Minibinder design against the secreted effector protein SseB

A glycine lies in the middle of the binding site on SseB, a secreted effector protein from Burkholderiaceae, leaving a patch of helical backbone exposed among bulkier side chains. The surrounding surface is largely nonpolar, with charged residues toward its ends. The binder is a 65-residue miniprotein with two helices.

Target sequence: MSTQIHMSPGPVFGNDGKPIGLPSAPADYSDFNLLGFAQEVMMYGVLTMQQLGAEKFAQIKANSKLARDAQEMANRVDKMISETKQDYRGIVPYEVAALMRDNNILVDGKNIDEFQNSKWDKNSPTPVFSKGDLQAIKAAIDNFVSRQTDIGQQANLEIQKITTTFNYLVEAIKTLISKVGDLNQGIMNKL

Starting binder: MNKKELIKLVIKVLKLNKKAIEQAIEIYESDSGDDDDDKEKIKKLKRAKKATKKAIRIFKKELKK

Predicted complex (target, then binder):
């Protein structure tokens, strides 16, 4: 029976690197397999906490990058505002427009292309943006930065909870393994 | 350590495992909009929670023998 201890490695990962599922419930296992059953369930919990932590860390990294990139674009718009006496005559710089387009950052309920098109003057070869228009663009980007920062802070709090739960679970499992090891050692010493 | 003490320890660890799975479900539910990938993860986690609850019941039964 010692060679038949069911050793499940936990959840099977799919091609996307995510867990596919829990091992089958061992309803058919005998009492002899109860520790094997418990180990399978516990391994799933550990792998779940690791997966969740990795996902939250990736989310923080992505949100932090977006916040920094958006702040750079807000700073570019700020420079445009400081250099503008009356009107900015030109299209929105490509990188600013790309950030706003890619992240669905709206100005006055319009995407950046719609907003820019609304500033086209029949008598001008370019859009004409007032200082107020540029300030509206900057404010939209600033709000996006704040949202990304808030999401990242929420994910940080979740990571703290995940880490706490993971550490408790790992400690509890280590204690269980040690106690099982003591029982096995006691058996060997009596032989 | 005797058999009852080992069973009690296993039950404690299974209860922590259940809380870990519940925490994962709560996080995915709160972060999830209508993402089908997150809904599938929640479904798998609910199956895992059910398996953990079954394990707890079995070990509690062993404790009372």
């Amino acid at each position: 029976m010692s060679t038949q201890i069911h050793m499940s490695p936990g959840p099977v990962f799919g091609n996307d690197g995510k867990p596919i599922g829990l091992p089958s419930a061992p309803a058919d296992y005998s009492d002899f397999n109860l520790l094997g059953f418990a180990q399978e369930v516990m391994m799933y919990g550990v792998l779940t906490m690791q997966q969740l932590g990795a996902e939250k860390f990736a989310q923080i990294k992505a949100n932090s990058k977006l916040a920094r990139d958006a702040q750079e674009m807000a700073n570019r718009v700020d420079k445009m505002i400081s250099e503008t006496k009356q009107d900015y005559r030109g299209i929105v710089p490509y990188e600013v427009a790309a950030l706003m387009r890619d992240n669905n950052i709206l100005v006055d309920g319009k995407n950046i292309d719609e907003f820019q098109n609304s500033k086209w003057d029949k008598n001008s070869p370019t859009p004409v943006f007032s200082k107020g228009d540029l300030q509206a663009i900057k404010a939209a980007i600033d709000n996006f930065v704040s949202r990304q920062t808030d999401i990242g802070q929420q994910a940080n709090l979740e990571i703290q909870k995940i880490t706490t739960t993971f550490n408790y679970l790992v400690e509890a499992i280590k204690t269980l393994i040690s106690k099982v090891g003591d029982l096995n050692q006691g058996i060997m010493n009596k032989l | 350590m005797n058999k009852k003490e080992l069973i009690k320890l296993v039950i404690k660890v299974l209860k922590l495992n259940k809380k870990a799975i519940e925490q994962a479900i709560e996080i995915y539910e709160s972060d999830s909009g209508d993402d089908d990938d997150d809904k599938e993860k929640i479904k798998k986690l609910k199956r895992a929670k059910k398996a953990t609850k079954k394990a707890i019941r079995i070990f509690k039964k062993e404790l009372k023998k």

All structures and outcomes here are computed predictions, and real binding may differ. Each round makes replacements in the binder and is compared with the parent, the best design up to that point.

Round 1. L16I/K54L changes both helices. In helix 1, L16 rests against target Y168 and L169, while K54 in helix 2 has no stable partner. The pair ranks higher and becomes the parent. I16 keeps the same neighbors and L54 only grazes target F37. Elsewhere, binder V13, R47 and I58 reach target I173, L22 and Y29 respectively, and binder N17 loses its hydrogen bond to the backbone of target G45. A subtle reseating may explain the gain, but neither replacement can be credited alone.

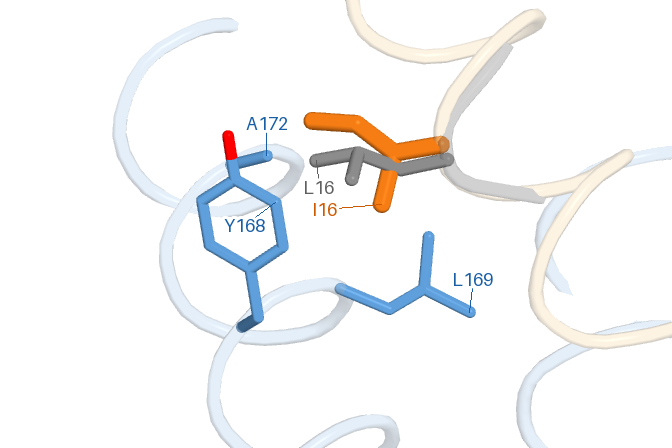
L16I beside Y168, L169 and A172, with the old side chain in gray, the new one in orange and target residues in blue. Throughout, dashed lines are the polar contacts of just the one model drawn; the text goes by what most predictions agree on, which may be fewer bonds.

Round 2. L9F/K41V replaces a helix 1 leucine lying against target L176 and K179, and a helix 2 lysine that forms a salt bridge with target E55. The result is a predicted loss. F9 extends to target A172 and T175, but binder V10 leaves target L176, and V41 makes no lasting contact. The missing salt bridge, crowding by the ring, or both could be responsible.

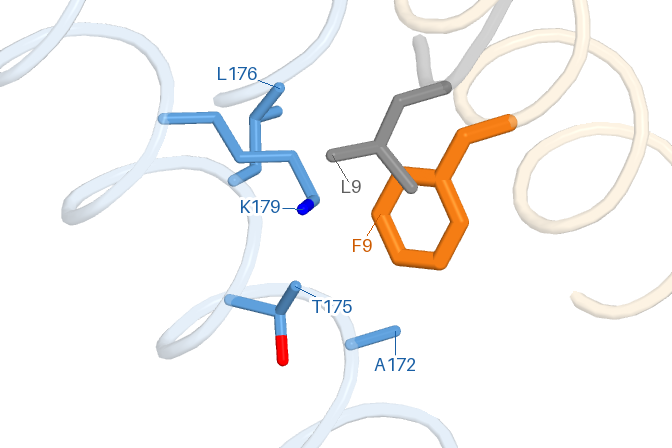
L9F with target A172, T175, L176 and K179.

Round 3. L9K/V10A alters adjacent helix 1 residues that both touch target L176. The variant ranks far lower, and the model cannot place it reliably on the target. Putting a charge beside L176 and target K179 while shrinking the neighboring valine plausibly undoes a hydrophobic anchor, though there is no trustworthy structure to confirm this.

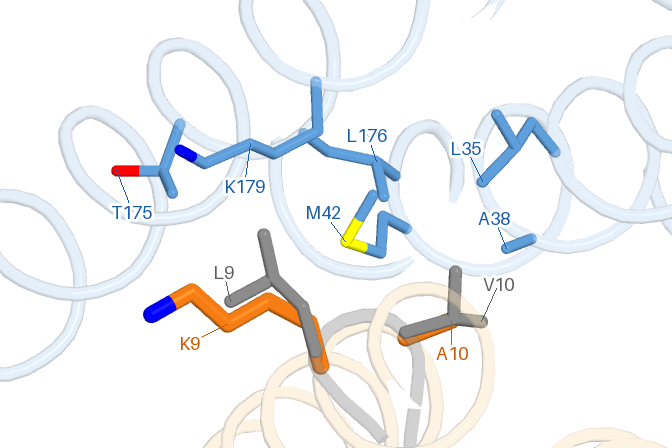
L9K/V10A with nearby target residues, including T175, L176 and K179.

Round 4. G33A adds a methyl group in the loop between the helices, where the glycine makes no regular contact with the target. The ranking is essentially unchanged, and the parent stays. A33 also remains clear of the target, which probably explains the indifference.

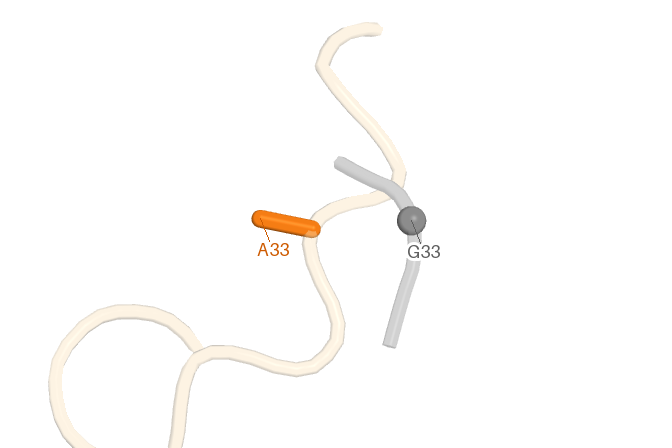
G33A, with no target residue near enough to be drawn.

Round 5. In Q23D/F59M, the helix 1 glutamine lies along target K161 and hydrogen-bonds to T165, and the helix 2 phenylalanine covers target L34 and A38. This is a much poorer predicted binder. D23 forms a salt bridge with K161 but gives up the bond to T165, while M59 retains only L34. An exposed ion pair may be poor compensation for the lost hydrogen bond and aromatic packing, although the share of each replacement is unknown.

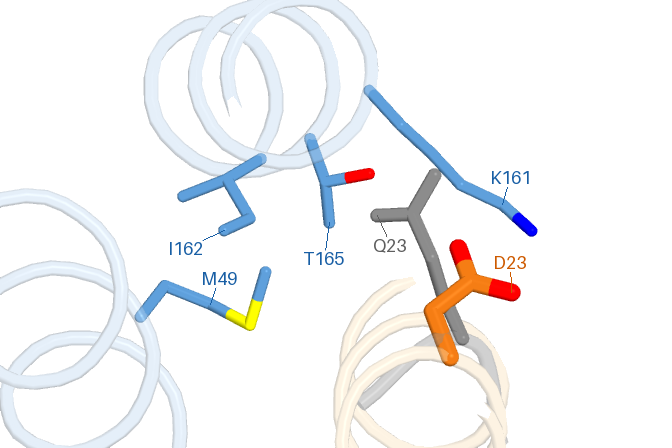
Q23D with target M49, K161, I162 and T165.

Round 6. V13T/F59Y introduces a hydroxyl on each helix. V13 sits among target M42, A172, I173 and L176, and F59 meets target L34 and A38. The calculation shows no clear preference, so the parent is kept. T13 holds its neighbors apart from L176, and Y59 trades A38 for a hydrogen bond to the backbone of target L35. Both replacements roughly preserve shape, which may be why they are tolerated, though opposing effects could also cancel.

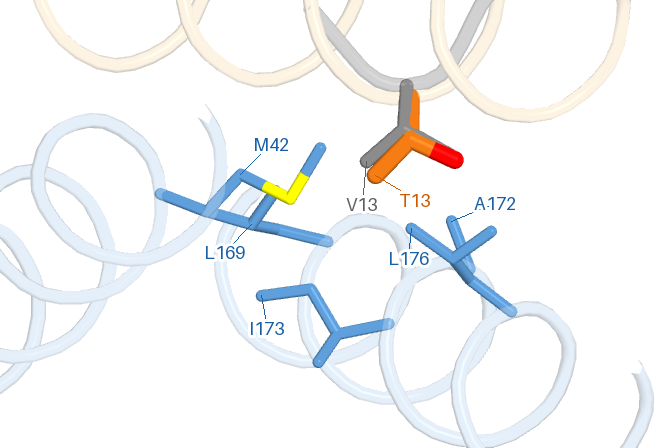
V13T among target M42, L169, A172, I173 and L176.

Round 7. I21M replaces a helix 1 residue that just brushes target G45. It ranks about level with the parent and is not carried forward. The longer methionine reaches target Y44, G45 and T48, while binder V13 loses touch with target I173. The added packing may be offset by the cost of ordering a flexible side chain.

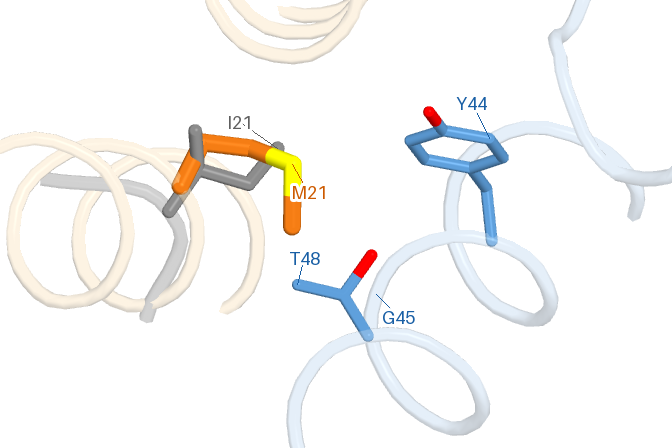
I21M with target Y44, G45 and T48.

Round 8. A48F puts a large ring in helix 2, where the alanine faces target Y44. It is predicted to weaken binding. F48 touches target V41 as well as Y44, but binder L14 separates from target A38 and binder L45 from target T48. The ring seems to act as a wedge, making local contact at the expense of packing along both helices.

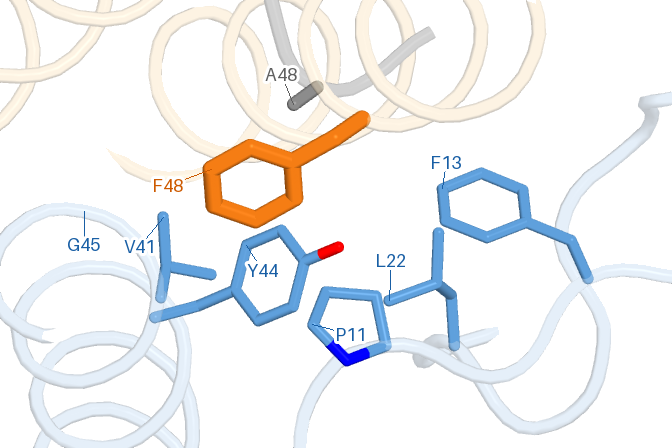
A48F with nearby target residues, including L22, V41, Y44 and G45.

Round 9. A20F enlarges an alanine in the middle of helix 1 that sits against target M49. The calculation strongly disfavors it and finds no dependable binding arrangement. The likeliest explanation is steric: binder and target appear to approach closely here, with room for a methyl group but not a phenyl ring.

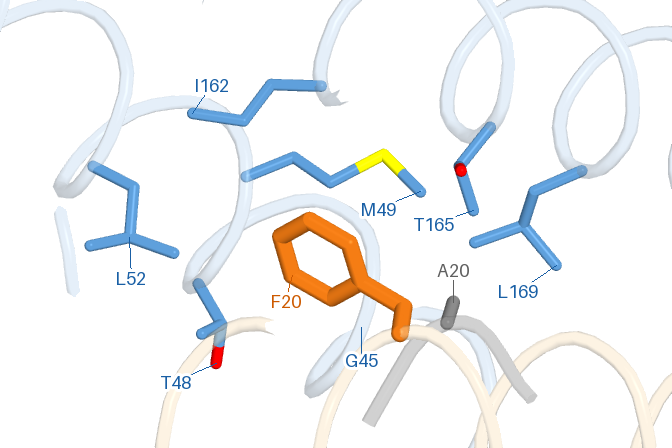
A20F with surrounding target residues, including M49, T165 and L169.

Round 10. I27D places a carboxylate late in helix 1, where the isoleucine lies against target L52 and I162. A large predicted loss follows. D27 leaves both partners and only skims target K161. Contacts also shift far along the helix, with binder L9 losing target L176 and binder L14 losing target A38. Aspartate is costly to bury and cannot replace the nonpolar packing, suggesting that I27 helps seat the whole helix.

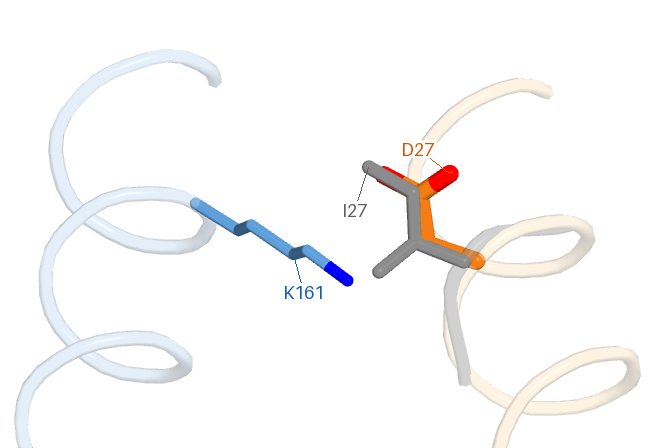
I27D near target K161, with the old binder laid onto the new pose.

Round 11. D31W/K44E changes two charged residues. Binder D31, at the end of helix 1, pairs with target K56 but also sits near the like-charged target E158. Binder K44, in helix 2, lightly touches target P19, L22 and Y44. The variant ranks lower. W31 lies against target K56 and Q59, and E44 remains peripheral. Losing the salt bridge may outweigh any relief from repulsion, but the charge reversal at position 44 could contribute too.

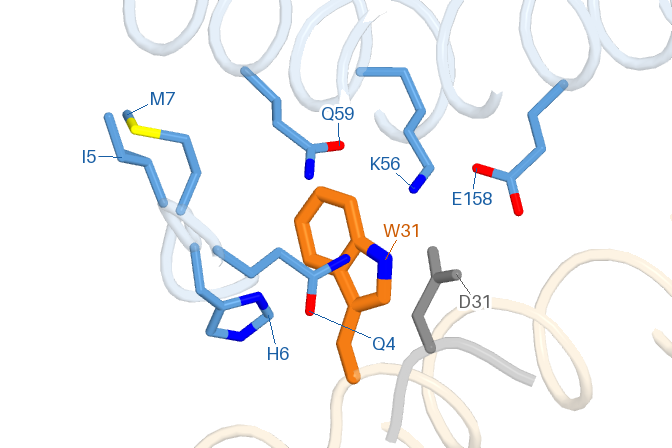
D31W with nearby target residues, including K56, Q59 and E158.

Round 12. I21S/Y28R changes two helix 1 residues: I21 grazes target G45, and Y28 leans on target L52 while hydrogen-bonding to E55. Predicted binding stays about the same, and the parent remains. S21 has no consistent contact, whereas R28 keeps L52 and forms a salt bridge with E55. This round alone cannot distinguish two neutral replacements from a gain canceled by a loss.

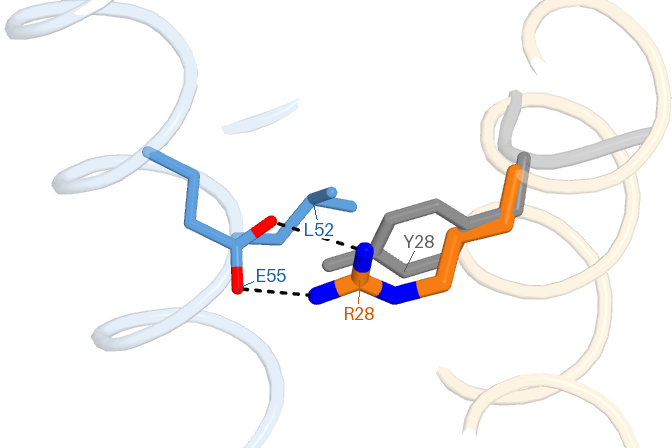
Y28R with target L52 and E55.

Round 13. Y28S/T52V shortens the tyrosine that contacts target L52 and E55, and removes the hydroxyl from a helix 2 threonine facing target V41. The pair is disfavored by the calculation. S28 reaches neither of the tyrosine's partners, while binder V52 still meets target V41. Position 28 is therefore the more likely source of the loss, although the two are not separated.

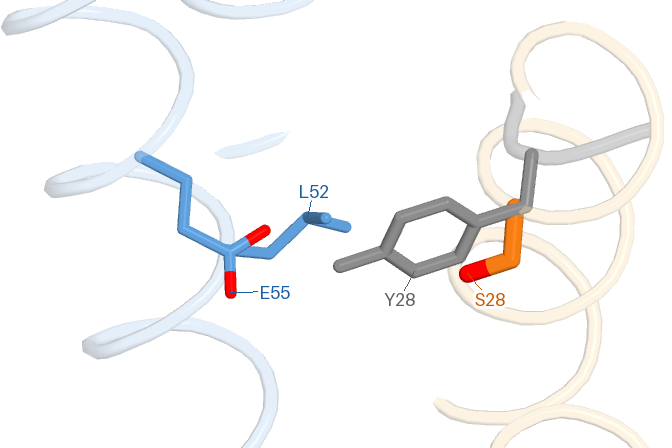
Y28S with target L52 and E55.

Round 14. I16L/Q23M restores the starting leucine where I16 touches target Y168 and L169, and replaces the glutamine that contacts target K161 and hydrogen-bonds to T165. It is a poorer predicted binder. L16 now holds only Y168, and M23 lies against target K161, I162 and T165 without the hydrogen bond. As in round 5, losing that bond accompanies a decline, but again a second replacement clouds the cause.

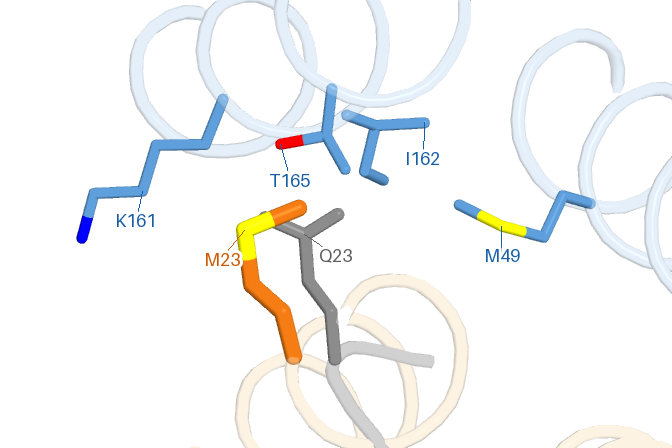
Q23M with target M49, K161, I162 and T165.

Round 15. Y28R is now made alone, replacing the tyrosine that meets target L52 and donates a hydrogen bond to E55. It is predicted to strengthen binding and becomes the parent. Arginine keeps the contact with L52 and makes a salt bridge to E55, with no other contacts changing. Its aliphatic stem and charged tip appear well matched to this boundary between nonpolar and acidic surface. By inference, I21S may have masked the benefit in round 12.

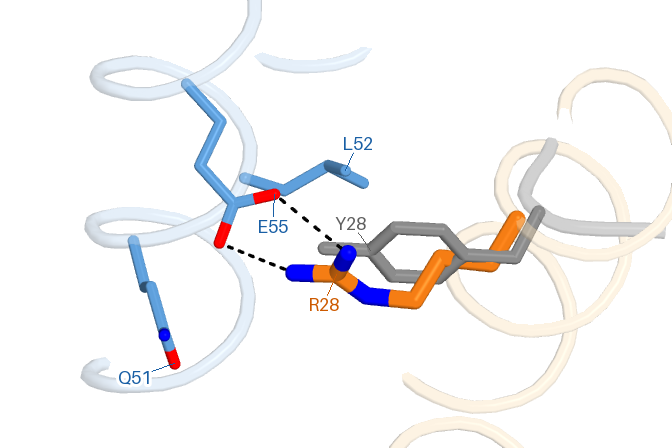
Y28R with target Q51, L52 and E55.

Round 16. L14A/A20E trims a helix 1 leucine nestled among target A38, V41 and M42, and puts a charge in place of the alanine against target M49. The variant falls far below the parent, with no credible placement on the target. Either change could suffice, since A14 would leave a cavity and E20 would force a larger, charged group into a spot that already rejects phenylalanine in the calculation.

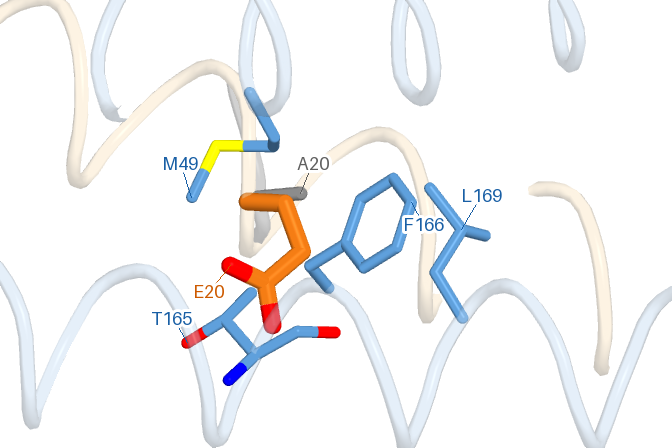
A20E near target M49, T165, F166 and L169, with the variant laid onto the earlier design's pose.

Round 17. S32G removes the side chain of a loop serine that has no settled target contact. There is no clear predicted gain or loss, and the parent is retained. G32 is likewise away from the target. Binder Q23 loses some packing against target T165, evidently with little effect on the ranking.

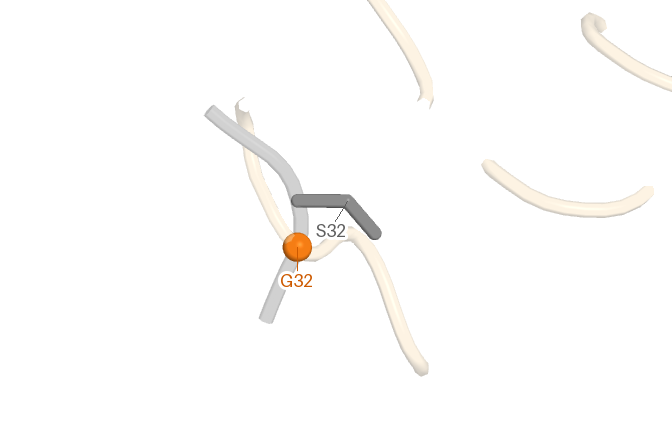
S32G, with no target residue within drawing range.

The best design is the parent from round 15, carrying L16I/Y28R/K54L. It ranks far higher than the starting binder, and its interface is predicted with confidence.

Final binder: MNKKELIKLVIKVLKINKKAIEQAIEIRESDSGDDDDDKEKIKKLKRAKKATKLAIRIFKKELKK

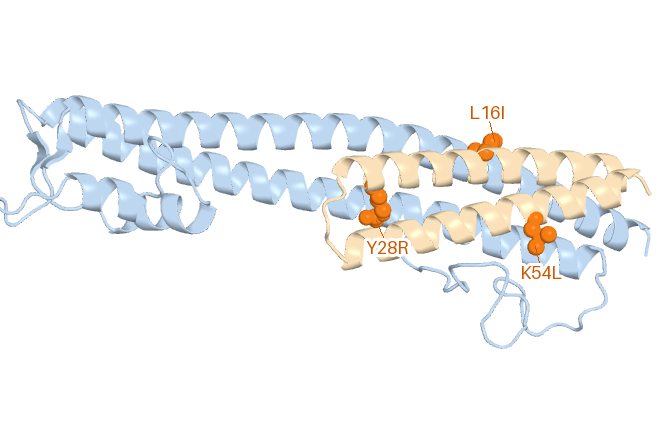
The final complex, with the target in pale blue, the binder in pale orange and side chains that differ from the start as orange spheres.

The predictions favor a closely fitted, mostly nonpolar face on binder helix 1. L9 and V10 cover target L176, V13 and L14 fit around target M42, I16 meets target Y168 and L169, and I27 rests on target L52 and I162. The evidence for a hydrophobic side chain is clearest at position 27, since the others change only in pairs. On helix 2, an aromatic residue at position 59 appears to suit target L34. Small residues are favored at binder positions 20 and 48, opposite target M49 and Y44.

Among polar contacts, the best supported is binder R28, which combines packing on target L52 with a salt bridge to E55. The calculations also lean toward keeping binder Q23 for target T165, binder K41 for target E55 and binder D31 for target K56, though each rests on paired replacements. Binder N17, which bonds to the backbone of target V41, is untested, and loop positions 32 and 33 tolerate the small changes tried.

The predictions argue against rings at the alanine positions, charges on the nonpolar face, and extra contacts gained at the expense of the fit along the rest of the helices.